Interviewer: The target is a bacterial DUF1659 domain-containing protein: MAVTKVPGNSILRLVLHVGDSGSGSPILRNRSLTNVKSAASDQDIFDVATALADLQDYPLNGVTRVDNAALIQA

The starting binder is a nanobody: EVQVVESGGGLVQPGGSLRLSCAASGFSFSSDVKLIGWYRQAPGNQHERVAIILSTGTTYYPDSVKGRFTISRDNAKNTGYLQMNSLKSEDTAVYYCATVYEESRLSWTLYWGQGTQVTVSS

Modelled complex:
Amino acid sequence: MAVTKVPGNSILRLVLHVGDSGSGSPILRNRSLTNVKSAASDQDIFDVATALADLQDYPLNGVTRVDNAALIQA
Amino acid sequence: EVQVVESGGGLVQPGGSLRLSCAASGFSFSSDVKLIGWYRQAPGNQHERVAIILSTGTTYYPDSVKGRFTISRDNAKNTGYLQMNSLKSEDTAVYYCATVYEESRLSWTLYWGQGTQVTVSS
Repeated sequence: MAVTKVPGNSILRLVLHVGDSGSGSPILRNRSLTNVKSAASDQDIFDVATALADLQDYPLNGVTRVDNAALIQA
Repeated sequence: EVQVVESGGGLVQPGGSLRLSCAASGFSFSSDVKLIGWYRQAPGNQHERVAIILSTGTTYYPDSVKGRFTISRDNAKNTGYLQMNSLKSEDTAVYYCATVYEESRLSWTLYWGQGTQVTVSS
């Protein structure tokens, strides 16, 4: 029986620099956009991330794409 | 139940115009709808971003449509719009509306429509 990969929806994760600790280490926070179609290109995902980052004042420290898939046996 | 529904697609000649609509169901366009976007997909291609409008009114377009397409939103009518002018055969695709809804301070969710076909041919 063949195993098939079935892509699920992806998550776009913005990593925001929200401050520094008392020791001077950066404090980072994630904000997530769910229900992103798995077929979306990396460039389109990055563009959405930068557009969403413009709605708030924290510097955007990074963008992470999290892809999901099920493995099923036919 | 929360969803969005596209309309306004059809057959049009090159150089023509169409206006697509994105109507919300089950929620109101409000400050919690942070982003409305239009995407398109032609057979064999990935989704391509066509336009984004933020809750602030700021817009983004790729070079392929800049100057020809205009995104807008009308919260009183609970509807987003994509005005497409100077249409080319390359614009033929299924067009999808997406809305980004803020669920919490840490999370947003996309709601996608089913798509509307736009065909540009002589």

Where do they meet?

Designer: Numbering each chain sequentially, the binder's CDR3 pairs backbone to backbone with a target strand at S32 and T34. CDR1, CDR2 and framework residues meet the target's helical stretch from D44 to L55. All structures and outcomes here are computed predictions, not measurements.

Interviewer: Binder Y60, in CDR2, rests on target A51 and hydrogen-bonds to D54. Does Y60A cost us any binding?

Designer: No, predicted binding holds. Alanine makes no steady contact, so the tyrosine seems dispensable. The starting sequence remains the best design so far.

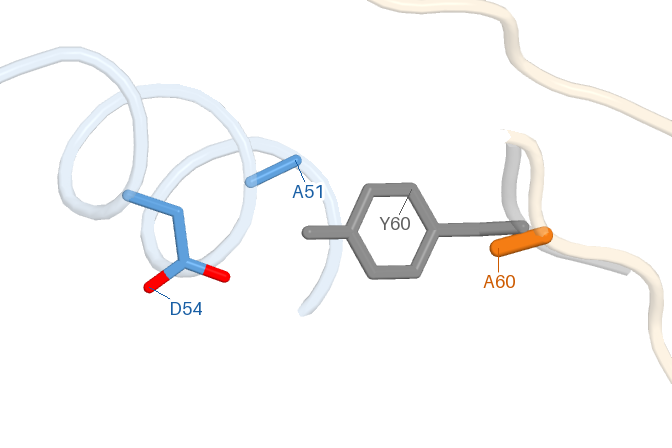
Y60A near target A51 and D54, with the old side chain gray, the new one orange and target residues blue. In every panel, a dashed line is a polar contact in that particular model; the discussion ignores those that don't recur across predictions.

Interviewer: In CDR1, L35 touches target L52. Would L35Y hurt how the binder sticks?

Designer: Yes, it's predicted to hurt. Tyrosine meets target V48 instead, while binder R49, I52 and Y60 each lose a helix contact. The larger ring may unsettle the fit, despite some new packing elsewhere.

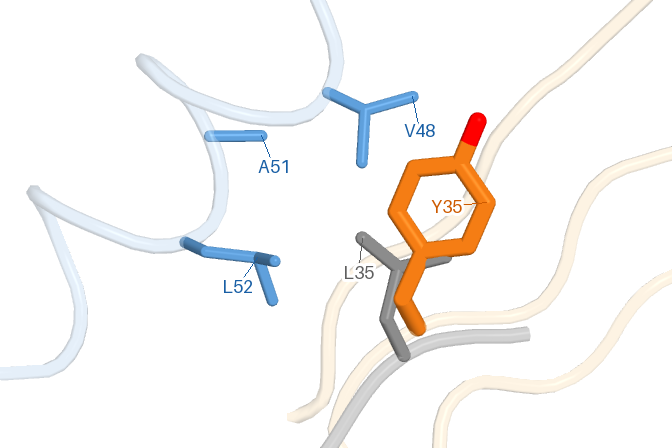
L35Y with target V48, A51 and L52.

Interviewer: In CDR3, R105 makes a backbone hydrogen bond to target R31. Binder W108 lies against target L14, R31, S32, L33 and L52, its backbone pairing with S32 and T34. Does R105K with W108N weaken or strengthen binding?

Designer: It weakens predicted binding greatly, and no reliable bound arrangement emerges. Losing tryptophan's broad packing is a plausible cause, though the two mutations aren't separated.

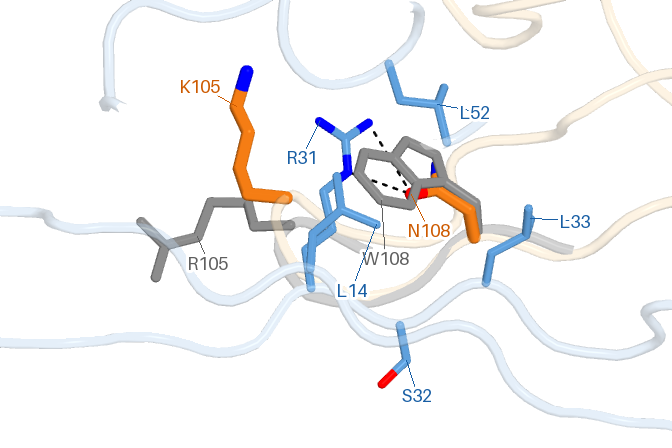
W108N and R105K with target L14, R31, S32, L33 and L52.

Interviewer: Is binding preserved with W108L alone, replacing that same ring with leucine?

Designer: No, it's predicted to fall. The backbone bonds survive, but leucine packs only against target L33, and some framework contacts go. It is probably too small to span strand and helix.

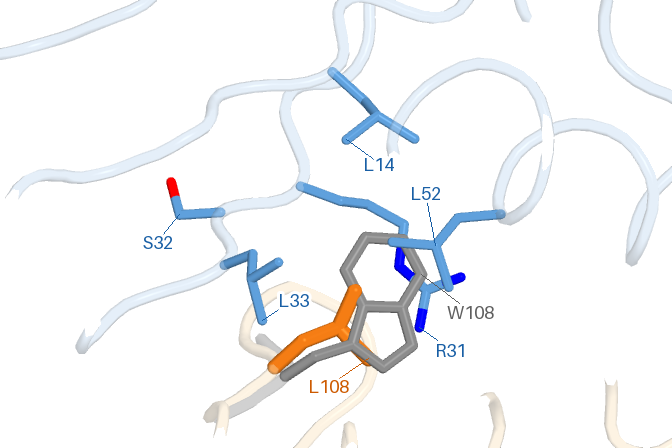
W108L with target L14, R31, S32, L33 and L52.

Interviewer: Binder Y60 contacts target A51 and D54, and CDR3's T109 hydrogen-bonds to target T34. Does Y60K with T109P cost us binding?

Designer: Yes, predicted binding drops, with no dependable placement of the binder. Proline might distort the paired backbone, but the lysine could also be responsible.

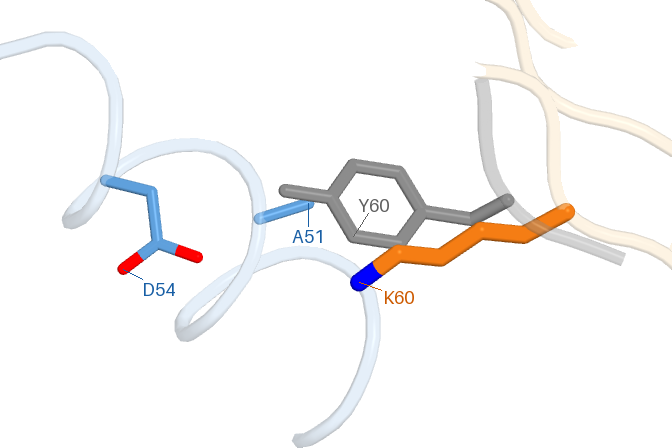
Y60K with target A51 and D54.

Interviewer: Would Y60F, removing just the hydroxyl that bonds to target D54, hurt?

Designer: No real effect is predicted. Phenylalanine only grazes target A51, which again suggests the hydrogen bond adds little.

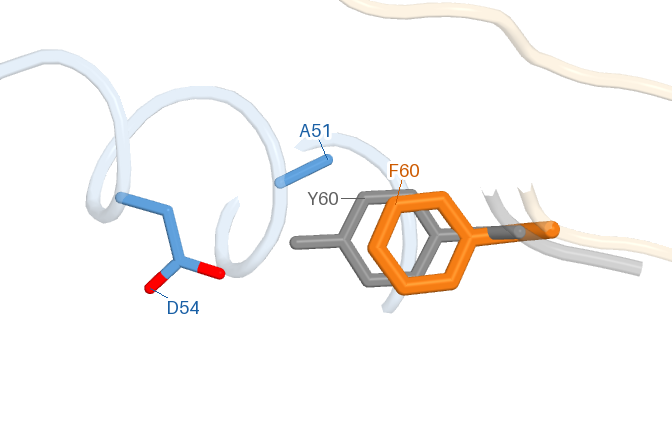
Y60F with target A51 and D54.

Interviewer: Binder W108 reaches both the target's strand and its helix. Does W108K weaken or strengthen binding?

Designer: It weakens it in the prediction, and the complex is too uncertain for reading contacts. A flexible, charged side chain probably suits the target's leucines poorly.

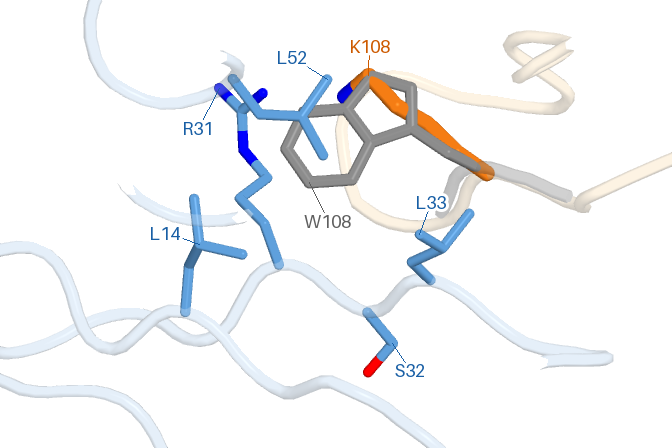
W108K with target L14, R31, S32, L33 and L52.

Interviewer: In CDR2, I52 touches target V48. Is binding preserved with I52Y?

Designer: Yes, predicted binding is essentially preserved. Tyrosine settles against target A51, while binder Y60 loses its bond to target D54. The ring seems to fit without adding anything overall.

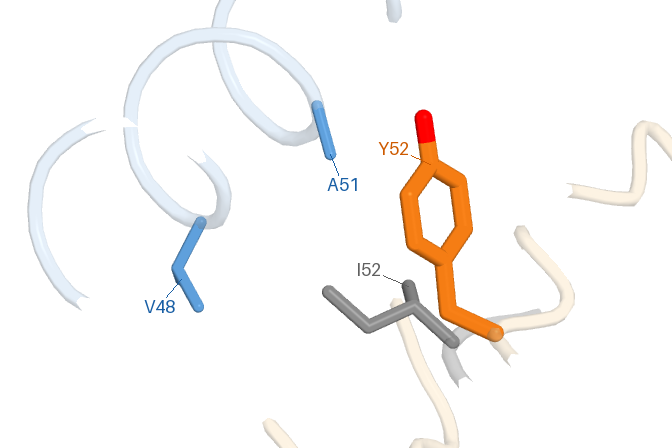
I52Y with target V48 and A51.

Interviewer: Nearby, binder L54 sits against target A51 and L55. Does L54Y cost us anything?

Designer: Yes, computed binding declines. No trustworthy pose is available to explain it, but a bulky, rigid ring may crowd the helix here.

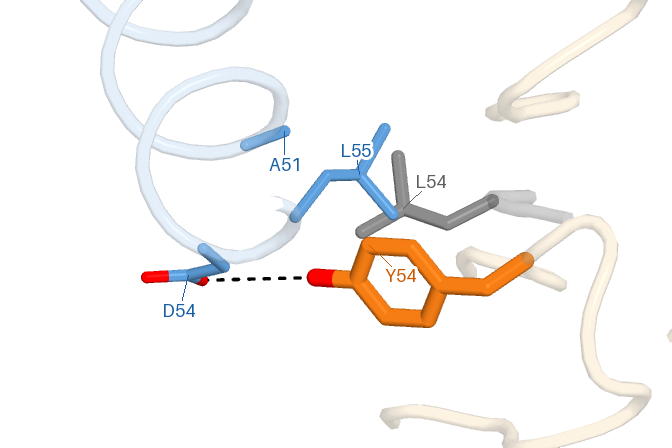
L54Y with target A51, D54 and L55.

Interviewer: CDR3's V100 touches target L33. Would V100L hurt?

Designer: No, little change is expected. Leucine keeps target L33 and reaches L52, while binder K34 loses contact with target L55, so the changes may cancel. We're still working from the starting sequence.

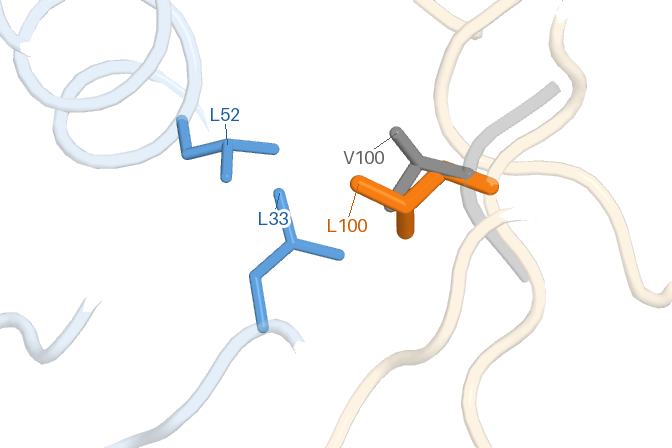
V100L with target L33 and L52.

Interviewer: W108F puts a different aromatic where tryptophan meets target L14, R31, S32, L33 and L52. Does it weaken or strengthen binding?

Designer: It weakens modelled binding. Phenylalanine retains the backbone bonds and much of the packing, but no longer packs against target L14 or S32. Tryptophan's full size seems to matter.

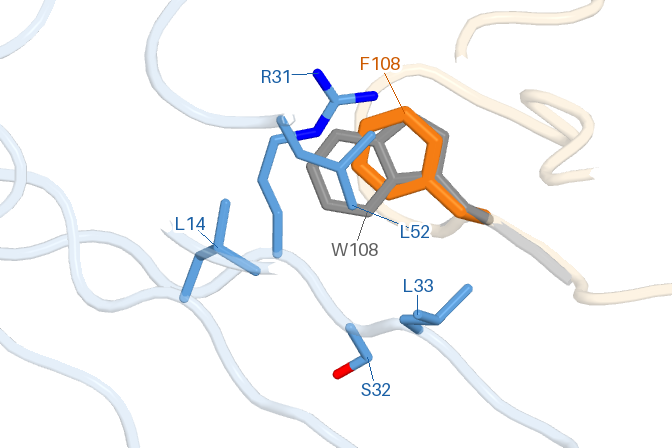
W108F with target L14, R31, S32, L33 and L52.

Interviewer: In CDR3, L106 pairs its backbone with target S32, and binder S107 just brushes target S32 and T34. Is binding preserved with L106I and S107D?

Designer: Yes, it's predicted to stay about level. Isoleucine keeps the pairing and aspartate skims target R31 and S32, though binder L110 loses target V36. The backbone may matter more than the side chains here.

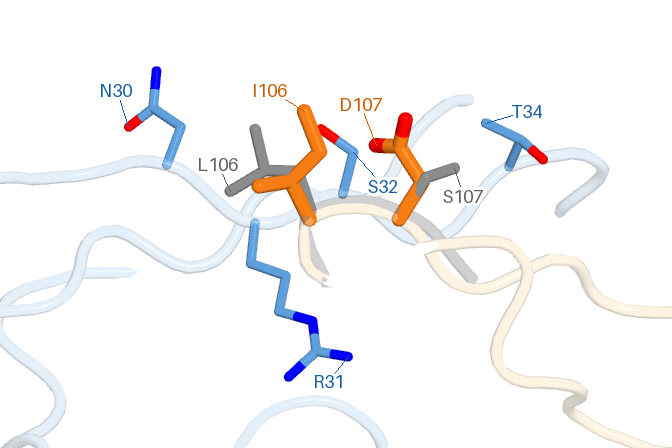
L106I and S107D with target N30, R31, S32 and T34.

Interviewer: CDR3's L110 nestles against target L33, N35 and V36, with backbone bonds to T34 and N35. Does L110M cost us binding?

Designer: No, it gains predicted binding and becomes the best design so far. Methionine keeps the same contacts, and binder L106 now touches target R29. The flexible chain may fit more comfortably, though the contacts don't clearly explain the gain.

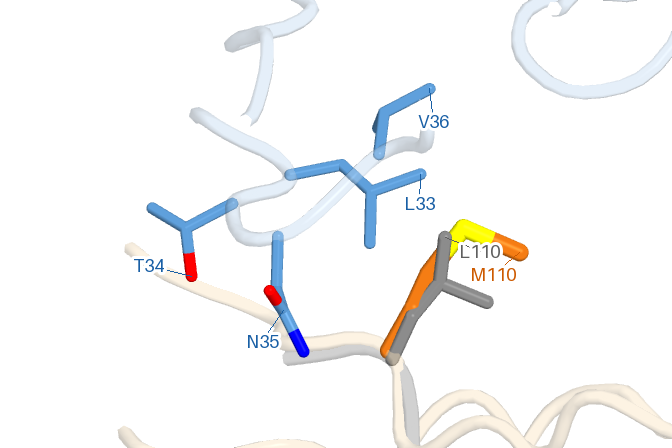
L110M with target L33, T34, N35 and V36.

Interviewer: With M110 carried forward, would L54G hurt, removing the side chain that meets target A51 and L55?

Designer: No real effect is predicted. Glycine has no steady contact, but binder L35 picks up target A51, perhaps compensating. The leucine stays.

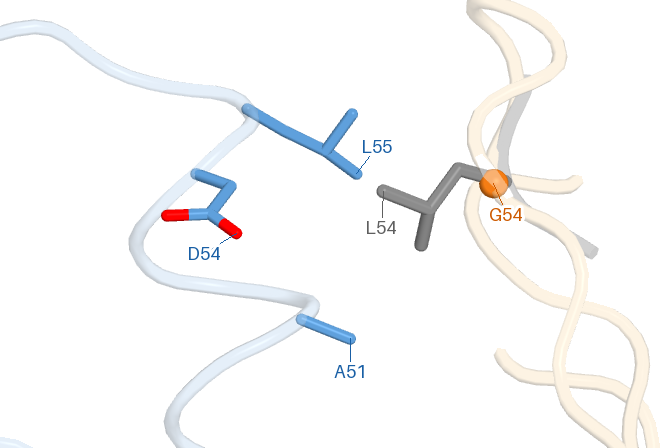
L54G with target A51, D54 and L55.

Interviewer: So binder L54 still meets target A51 and L55, while binder S107 lightly touches target R31, S32 and T34. Does L54M with S107N weaken or strengthen binding?

Designer: It strengthens predicted binding, and both mutations carry forward. Methionine adds target L52 to A51 and L55, while asparagine only grazes S32. Binder L35 and I52 lose their helix contacts. Methionine's reach may help, but neither mutation can take the credit alone.

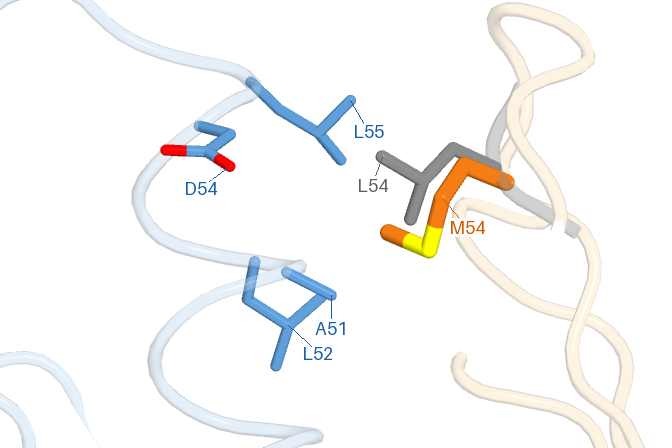
L54M with target A51, L52, D54 and L55.

Interviewer: CDR1's D32 has no steady target contact. Is binding preserved when D32R is added?

Designer: Preserved and improved, by prediction, so it's kept. Arginine makes no steady contact either, so the contacts don't explain this. Longer-range attraction to the target's acidic helix is one possibility.

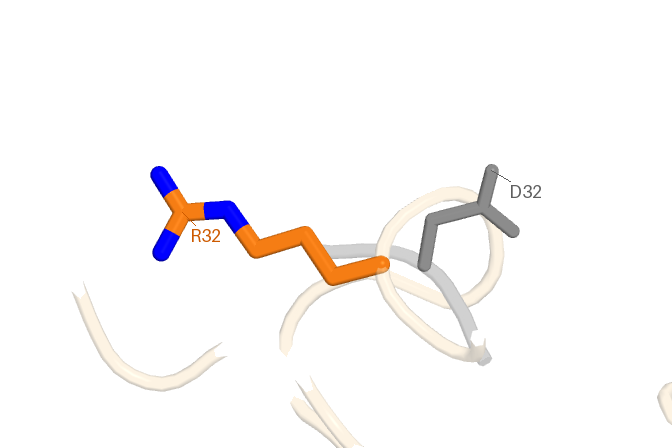
D32R, with no target residue close enough to be drawn.

Interviewer: Which design is best overall?

Designer: The one carrying D32R, L54M, S107N and L110M: EVQVVESGGGLVQPGGSLRLSCAASGFSFSSRVKLIGWYRQAPGNQHERVAIIMSTGTTYYPDSVKGRFTISRDNAKNTGYLQMNSLKSEDTAVYYCATVYEESRLNWTMYWGQGTQVTVSS

It is predicted to bind far better than the start, with a confidently modelled interface.

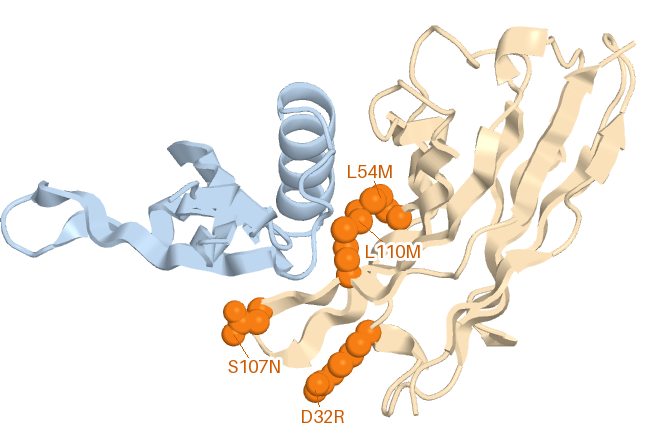
The final complex, with the target pale blue, the binder pale orange and side chains that differ from the start as orange spheres.

Interviewer: What does this target want from a binder?

Designer: The predictions favor a CDR3 whose backbone, at 106, 108 and 110, pairs with target S32 and T34. They favor tryptophan at binder 108, bridging strand and helix, and methionine at 110. Against the helix, they favor flexible, hydrophobic methionine at binder 54, at least alongside N107. Away from direct contact, arginine is preferred to aspartate at binder 32.

The best design also has salt bridges from binder R49 to target D44 and D47, and from binder E102 to target R31, though no mutation tests them. Binder positions 52, 60, 100 and 106 tolerate some change.

The predictions argue against smaller or charged replacements for binder W108, tyrosine at binder 35 or 54, and the combination of Y60K with T109P.